The target was the pentacotripeptide-repeat region of a PRORP domain-containing protein: MKSALMGSLKFQIPQLGFHKTLQKPHLPRSSVITCSLRGKPRPPLWRAKRLSTEAIQVIQSLKLARSSTPRLEEVFNSKLSRLLKTDLLDTLAVLQNQNELDLALKVFEFVRKEVWYKPDILLYHAMIQMVGRNKMVEMAEEFFGKLEKEEGLKPDTRAFTEMIGAYLQVGMIDKAMETYERMKASGCDPDKLTFRILIRNLEDAGKEELVDRIKKECGDYMDYPKKFLEEVERKKNVKRLVVDFF

The starting binder was a nanobody, numbered sequentially along its chain: EVQLVESGGGLVQPGGSLRLSCAASGFTDNYFKEYWVRQAPGKGLEWVSEIYTFFGTTKYADSVEGRFTISRDNAKNTLYLQMNSLRPEDTAVYYCAKKDLGGGSGKRRPISRGQGTLVTVSS

Backbone model:
Amino acid sequence: MKSALMGSLKFQIPQLGFHKTLQKPHLPRSSVITCSLRGKPRPPLWRAKRLSTEAIQVIQSLKLARSSTPRLEEVFNSKLSRLLKTDLLDTLAVLQNQNELDLALKVFEFVRKEVWYKPDILLYHAMIQMVGRNKMVEMAEEFFGKLEKEEGLKPDTRAFTEMIGAYLQVGMIDKAMETYERMKASGCDPDKLTFRILIRNLEDAGKEELVDRIKKECGDYMDYPKKFLEEVERKKNVKRLVVDFF
Amino acid sequence: EVQLVESGGGLVQPGGSLRLSCAASGFTDNYFKEYWVRQAPGKGLEWVSEIYTFFGTTKYADSVEGRFTISRDNAKNTLYLQMNSLRPEDTAVYYCAKKDLGGGSGKRRPISRGQGTLVTVSS
Repeated sequence: MKSALMGSLKFQIPQLGFHKTLQKPHLPRSSVITCSLRGKPRPPLWRAKRLSTEAIQVIQSLKLARSSTPRLEEVFNSKLSRLLKTDLLDTLAVLQNQNELDLALKVFEFVRKEVWYKPDILLYHAMIQMVGRNKMVEMAEEFFGKLEKEEGLKPDTRAFTEMIGAYLQVGMIDKAMETYERMKASGCDPDKLTFRILIRNLEDAGKEELVDRIKKECGDYMDYPKKFLEEVERKKNVKRLVVDFF
Repeated sequence: EVQLVESGGGLVQPGGSLRLSCAASGFTDNYFKEYWVRQAPGKGLEWVSEIYTFFGTTKYADSVEGRFTISRDNAKNTLYLQMNSLRPEDTAVYYCAKKDLGGGSGKRRPISRGQGTLVTVSS
């Protein structure tokens, strides 16, 4: 399943963007490579976010305790309650990336009760993606509905895209398309991720007329639609885990 | 294994109130949709109300909205239905039910339902 979590891409993908340091104009052996050593800035190193010792220890404790409700409550009361905001949010993010559904939901419940907590669109994006990827469509709808009611927040392109992905994951094509139309009606423009998940999943479902419609519509929202569509077709032949789009 | 036991039914006059309880026992996951359905004599099942356990979001059938309140006590793992302004057409056997919303394992448990509790509303 693919929640529509893409925008993500901001922290990871464009693997190709990172990758550009490896393109041919910079690689030919001859004098070009030698000139590169002196006249070019080094590309930025991609770094995984480092976890604090405290976050690592809490994640390990949660996993060891997860099959025992009393032990899990003890970890929450004695360890999570003492984490700094950053460490607690890191703990949640790691559990989401590892697809630890039940632990992530419990940690999110804990986060909501912290005195520093303010509703945050990025947290909603991540939660909708996680529950959608686990085929929990009704839970995804509950998170989206809660987002709609949060003061100071409203669903954005990413939230709609995640809902579309959740519906597509379970084959609810009509609801996915309804959500796509609601996105546009709300003034939220579909983006490359929106179109990628629609095209791939509608093709897999044999909905060729919808695929043709979506391919035509994507041209209204991007500069190089033919290149984009070629990329979507190319990557269709290489399987990827949904979690890789974080 | 989850077992559900409804209680709190009885005979009440129109305009009266009752509170139904649904006690759960056994191991339960954290994320369920819980709900009340009812079956009037000679009729099929009718959905009455539901609650999503994570945010506590509630929904009601049009016929009971404003009169019935669904709630739960997480510490006691007990679901409630407060029924006010009861009418003769509310006469039914009331069942609670639980639907697993799914998990990361891909396994789903069937909908659990109790034995029911009879509510009779008559003058």

All structures and effects on binding described here were predicted by computation, and none was measured at the bench.

The first step put tyrosine in place of Phe55, in the nanobody's CDR2 loop, and was predicted to weaken binding. The phenylalanine had rested against the target's Arg112, Glu142, Phe143 and Lys146, whereas the variant could not be placed on the target with confidence. Tyrosine adds only a hydroxyl, so the site may have had little room for extra length or a polar tip. The starting sequence remained the working design.

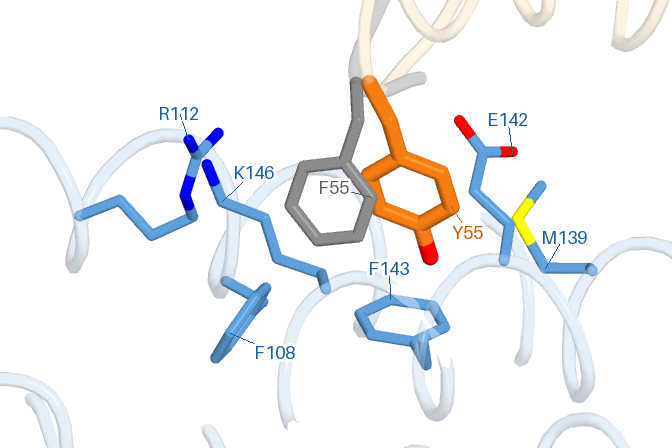
Tyrosine (orange, new) in place of Phe55 (gray, old) is laid onto the earlier pose, among target residues (blue) including Phe108, Arg112, Phe143 and Lys146. Here and below, any dashes link polar atoms that lie close in one sampled model; the description keeps to bonds found in a majority of the models.

Valine in place of Thr57, also in CDR2, was expected to hurt. Threonine had formed a hydrogen bond with the target's Glu142, and no reliable complex emerged with valine. The two side chains are similar in shape, but valine has a methyl where threonine has a hydroxyl, so the missing bond was a plausible cause. Threonine stayed.

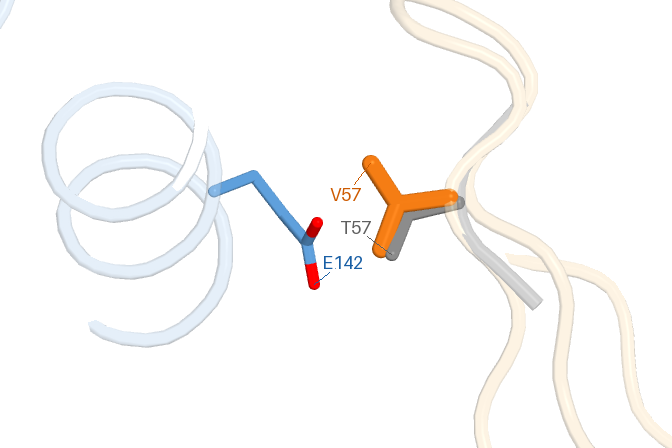
Valine in place of Thr57 is shown with the target's Glu142.

In CDR1, isoleucine in place of Tyr31 left predicted binding about the same. The tyrosine had lain against the target's Leu105 and Met139, while isoleucine found no steady partner and the nanobody shifted. The ring's contacts therefore seemed dispensable, or the shift made up for them. The mutation was not kept.

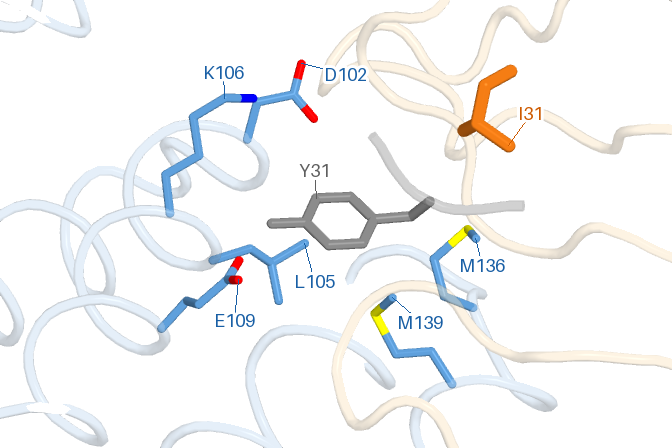
Isoleucine in place of Tyr31 appears with target residues including Leu105, Lys106 and Met139.

The next step combined arginine in place of Tyr52 in CDR2 with isoleucine in place of Leu101 and glutamine in place of Gly103 in CDR3. Together they were predicted to weaken binding. Tyr52 had leaned on the target's Glu142, the nanobody's Leu101 had grazed target Met136, Glu138 and Met139, and Gly103 had just reached the target's own Leu101. The variant had no trustworthy placement, so the loss could not be traced to a particular contact or mutation. All three were dropped.

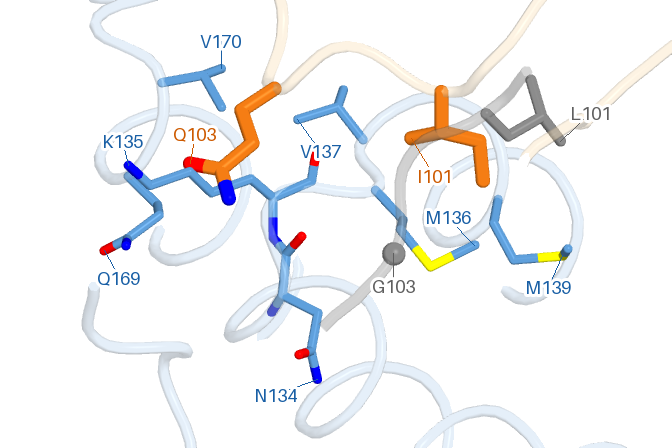
Isoleucine in place of Leu101 and glutamine in place of Gly103 are laid onto the earlier pose, near target residues including Asn134, Lys135, Met136 and Met139.

Aspartate in place of Phe54, in CDR2, was expected to hurt binding. The ring had occupied a largely hydrophobic patch formed by the target's Leu105, Phe108, Glu109, Met139 and Phe143, and the variant gave no convincing complex. A short carboxylate would cover little of this surface, be costly to remove from water and perhaps repel Glu109. The working design kept its phenylalanine.

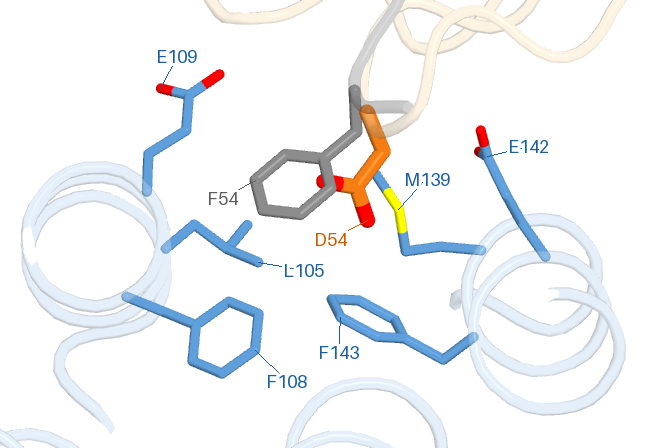
Aspartate in place of Phe54 is overlaid on the earlier pose, with target residues including Leu105, Phe108, Glu109 and Phe143.

Asparagine in place of Tyr52, tyrosine in place of Phe54 and alanine in place of Leu101 were jointly predicted to weaken binding. The old side chains had met, respectively, the target's Glu142, its hydrophobic patch and, lightly, the area around its Met136. Where the new ones sat was uncertain. Shrinking two side chains and bringing a hydroxyl into the patch could each have cost something, but this step did not separate them, and none was retained.

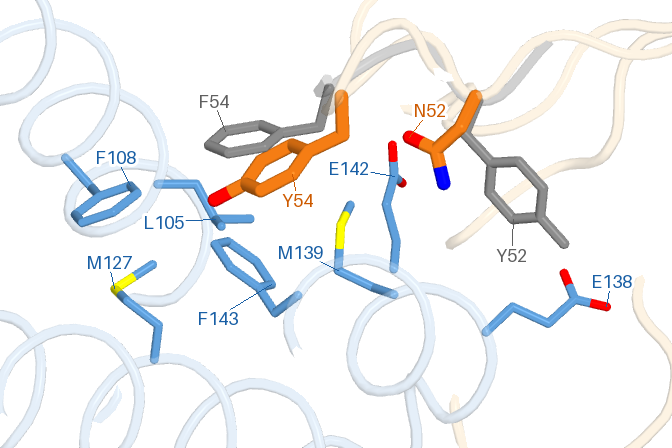
Tyrosine in place of Phe54 and asparagine in place of Tyr52 are laid onto the earlier pose, with target residues including Phe108, Glu138, Met139 and Glu142.

On its own, arginine in place of Leu101 in CDR3 was expected to hurt. Leucine had only brushed the target's Met136, Glu138 and Met139, yet with arginine the nanobody had no dependable pose. A nearby glutamate does not guarantee a useful salt bridge, and the bulky charged group may have suited the neighboring methionines poorly. Leucine stayed.

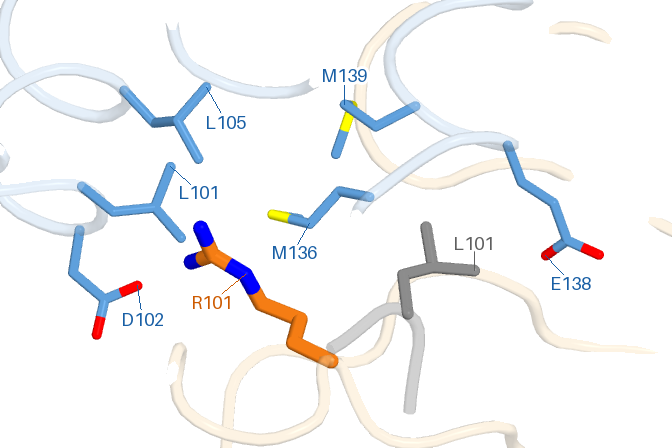
Arginine in place of the nanobody's Leu101 is overlaid on the earlier pose, near target residues including Met136, Glu138 and Met139.

Leucine in place of Phe55 was predicted to strengthen binding greatly. Like the phenylalanine, it lay against the target's Glu142, Phe143 and Lys146, but it also reached Phe108, and its backbone formed a hydrogen bond with Arg112. The nanobody shifted as well: its Tyr52 gained hydrogen bonds to target Glu138 and Glu142, its Phe54 reached target Lys106, and its Thr57 lost the bond to Glu142.

Read alongside the tyrosine result, this suggested that position 55 suited a compact, branched hydrophobic side chain better than a flat ring, perhaps because the whole loop could then settle more favorably. This variant became the working design.

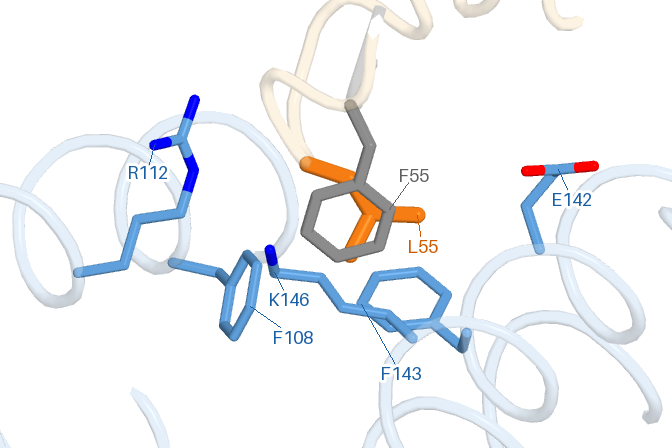
Leucine in place of Phe55 is shown among the target's Phe108, Arg112, Glu142, Phe143 and Lys146.

Asparagine in place of Asp29 in CDR1 came with alanine in place of Gly103 and proline in place of Ser105 in CDR3, and the set was expected to hurt badly. Asp29 had made only glancing contact with the target's Thr69 and Lys106, and the other two had no steady partners, yet the variant could not be positioned reliably. These contacts did not explain so large a loss. The working design was unchanged.

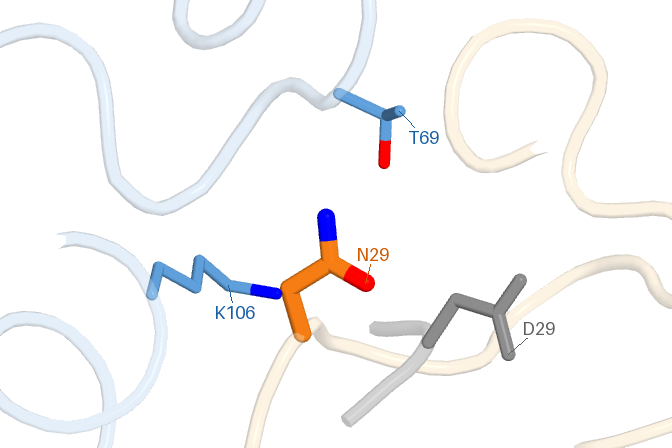
Asparagine in place of Asp29 is laid onto the earlier pose beside the target's Thr69 and Lys106.

Phenylalanine in place of Tyr52, methionine in place of Leu101 and alanine in place of Gly103 were together predicted to strengthen binding. Position 52 gave up its hydrogen bonds to the target's Glu138 and Glu142 and now rested on Met139 and Glu142. The leucine at 101 had by then been lying against target Asp102, Leu105 and Met136, whereas methionine lay along Glu138, Met139 and Glu142. Ala103, like the glycine, had no lasting contact.

The pose moved again. The nanobody's Tyr31 regained target Leu105 and Met139, its Lys33 met Glu142, and its Phe32 left Met136, Glu138 and Met139. Better nonpolar packing over Met139 and the carbon stems of the glutamates may have outweighed the lost hydrogen bonds, although no single mutation could be credited. All three entered the working design.

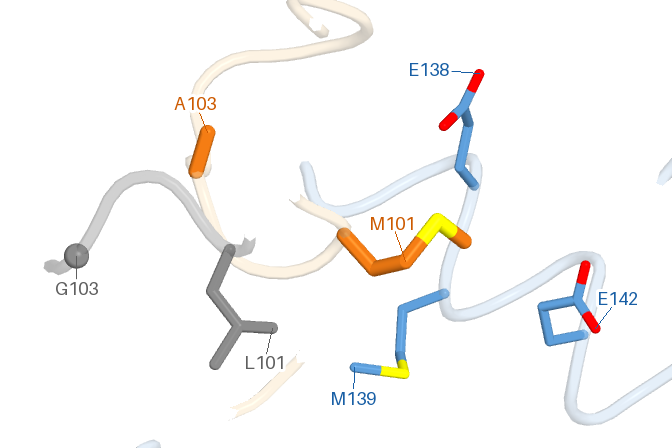
Methionine in place of Leu101 and alanine in place of Gly103 appear with the target's Glu138, Met139 and Glu142, the old binder laid onto the new pose.

Lysine in place of Phe52 was predicted to weaken binding sharply. The ring had covered the target's Met139 and Glu142, and with lysine no credible arrangement was found. Despite the acidic neighbors, a broad nonpolar face seemed more useful here than a positive charge. That reading also fitted the earlier combinations containing arginine or asparagine at this position. Phenylalanine was kept.

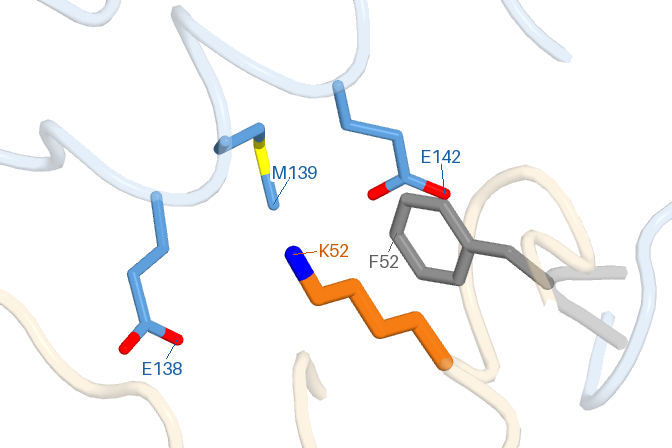
Lysine in place of Phe52 is shown with the target's Glu138, Met139 and Glu142.

Within CDR3, leucine in place of Met101, arginine in place of Ser105 and serine in place of Lys107 were expected to make little difference. As the pose shifted, leucine held on to the target's Glu138 but not Met139 or Glu142. Arginine skimmed a wider area around target Lys135 than serine had, and position 107 lost its salt bridge to Glu138. Either the lost contacts mattered little or the changes offset one another, and the set was not adopted.

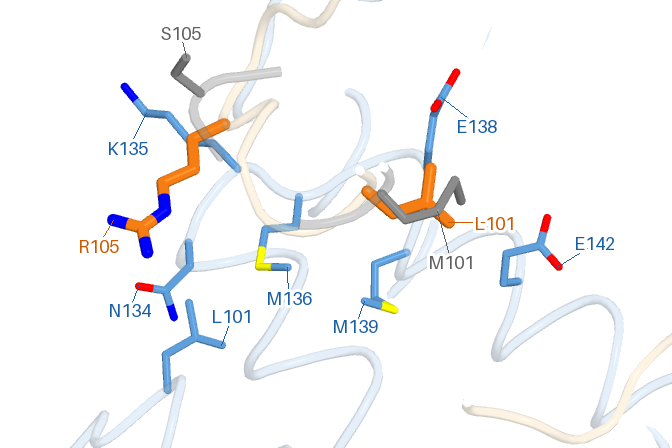
Leucine in place of Met101 and arginine in place of Ser105 appear with target residues including Asn134, Lys135, Met136 and Glu138.

With glutamate in place of Thr53 in CDR2, and proline in place of Ser105 and leucine in place of Ile111 in CDR3, predicted binding held about level. Position 53 kept its hydrogen bond to the target's Arg112, probably because that bond used the nanobody's backbone. Position 105 traded a faint touch on target Lys135 for one on Asn134, and 111 still had no steady partner. Proline at 105 was thus tolerated in this setting, a caution against blaming it alone for the earlier large loss. None of these was carried forward.

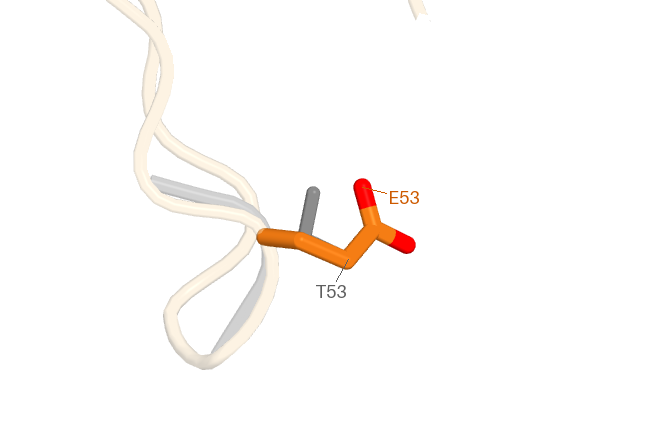
Glutamate in place of Thr53 is shown with no target residue near enough to draw.

Alanine in place of Gly102, proline in place of Gly104 and glycine in place of Pro110, all in CDR3, were expected neither to help nor to hurt. Positions 102 and 104 still only grazed the target's loop around Lys135 and Met136, and 110 remained unengaged. Elsewhere, the nanobody's Asn30 gained a hydrogen bond to target Glu109, while its Tyr31 gained one to the backbone of Lys106 and left Met139. Swapping glycines and prolines alters backbone freedom, but here it brought no net benefit, and the working design stood.

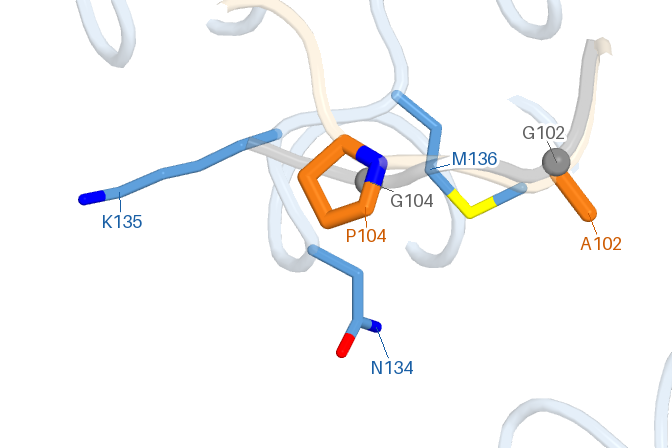
Proline in place of Gly104 and alanine in place of Gly102 appear with the target's Asn134, Lys135 and Met136.

Serine in place of Lys107, tried alone, left predicted binding essentially unchanged. The lysine's packing and salt bridge with the target's Glu138 disappeared, serine made no consistent contact, and the pose shifted. The bridge therefore looked expendable, perhaps because Lys99 in the working design also paired with Glu138. Lysine was retained.

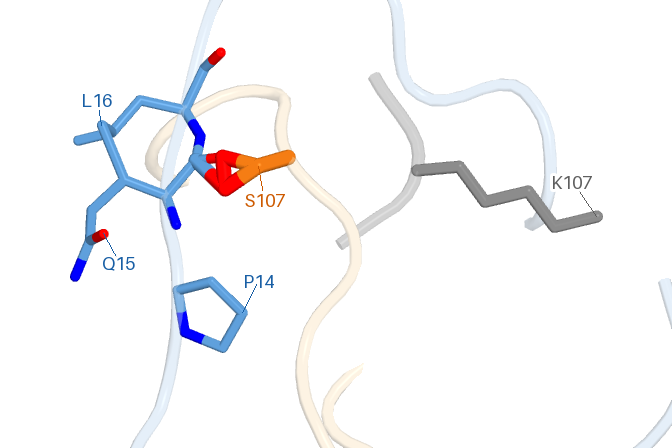
Serine in place of Lys107 is shown with the target's Pro14, Gln15 and Leu16, the old binder laid onto the new pose.

Leucine in place of Met101, alanine in place of Ser105 and proline in place of Lys107 had no clear predicted effect. Leucine kept the target's Glu138 and Glu142 but lost Met139, while positions 105 and 107 let go of Lys135 and Glu138, respectively. This again suggested that either hydrophobic residue could serve at 101 and that the other two side chains contributed little. The mutations were set aside.

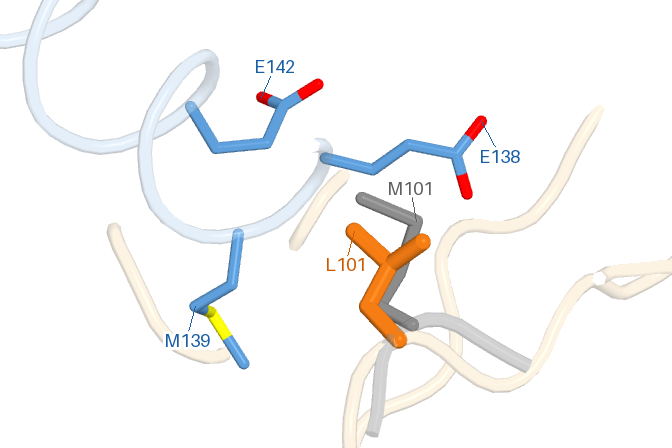
Leucine in place of Met101 appears with the target's Glu138, Met139 and Glu142.

The best design overall carried phenylalanine in place of Tyr52, leucine in place of Phe55, methionine in place of Leu101 and alanine in place of Gly103. It was predicted to bind far better than the starting nanobody, with moderate confidence in the modelled interface. Its sequence was: EVQLVESGGGLVQPGGSLRLSCAASGFTDNYFKEYWVRQAPGKGLEWVSEIFTFLGTTKYADSVEGRFTISRDNAKNTLYLQMNSLRPEDTAVYYCAKKDMGAGSGKRRPISRGQGTLVTVSS

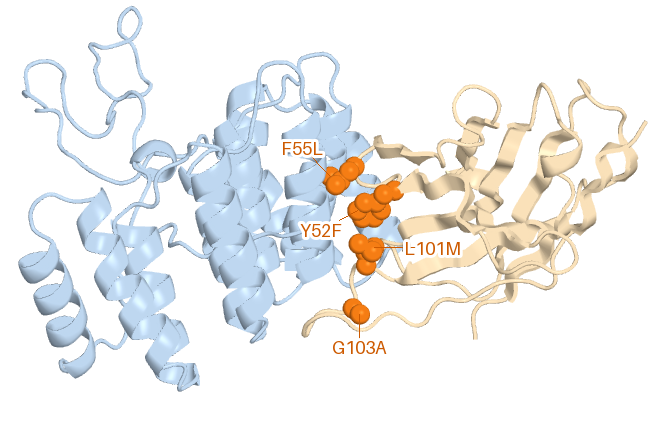
The whole final complex is shown with the target in pale blue, the nanobody in pale orange and the side chains that differ from the start as orange spheres.

Against this target, the predictions favored a binder that covered the helical surface around Leu105, Phe108, Met139 and Phe143 with hydrophobic CDR2 side chains. That meant phenylalanine at 54, an aromatic ring at 52 and, on the clearest evidence, leucine at 55, with the loop's backbone hydrogen-bonded to the target's Arg112. Methionine or leucine suited binder position 101, and threonine was preferred to valine at 57 in the starting design. Beside this core, the nanobody's Lys33 and Lys99 formed salt bridges with target Glu142 and Glu138, respectively, though neither lysine was tested by mutation.

Binder positions 31, 53 and 107 appeared more forgiving. The predictions disfavored tyrosine at 55, aspartate at 54, lysine at 52 and arginine at 101. Even next to the target's glutamates, they favored keeping these packing positions uncharged and well matched in shape.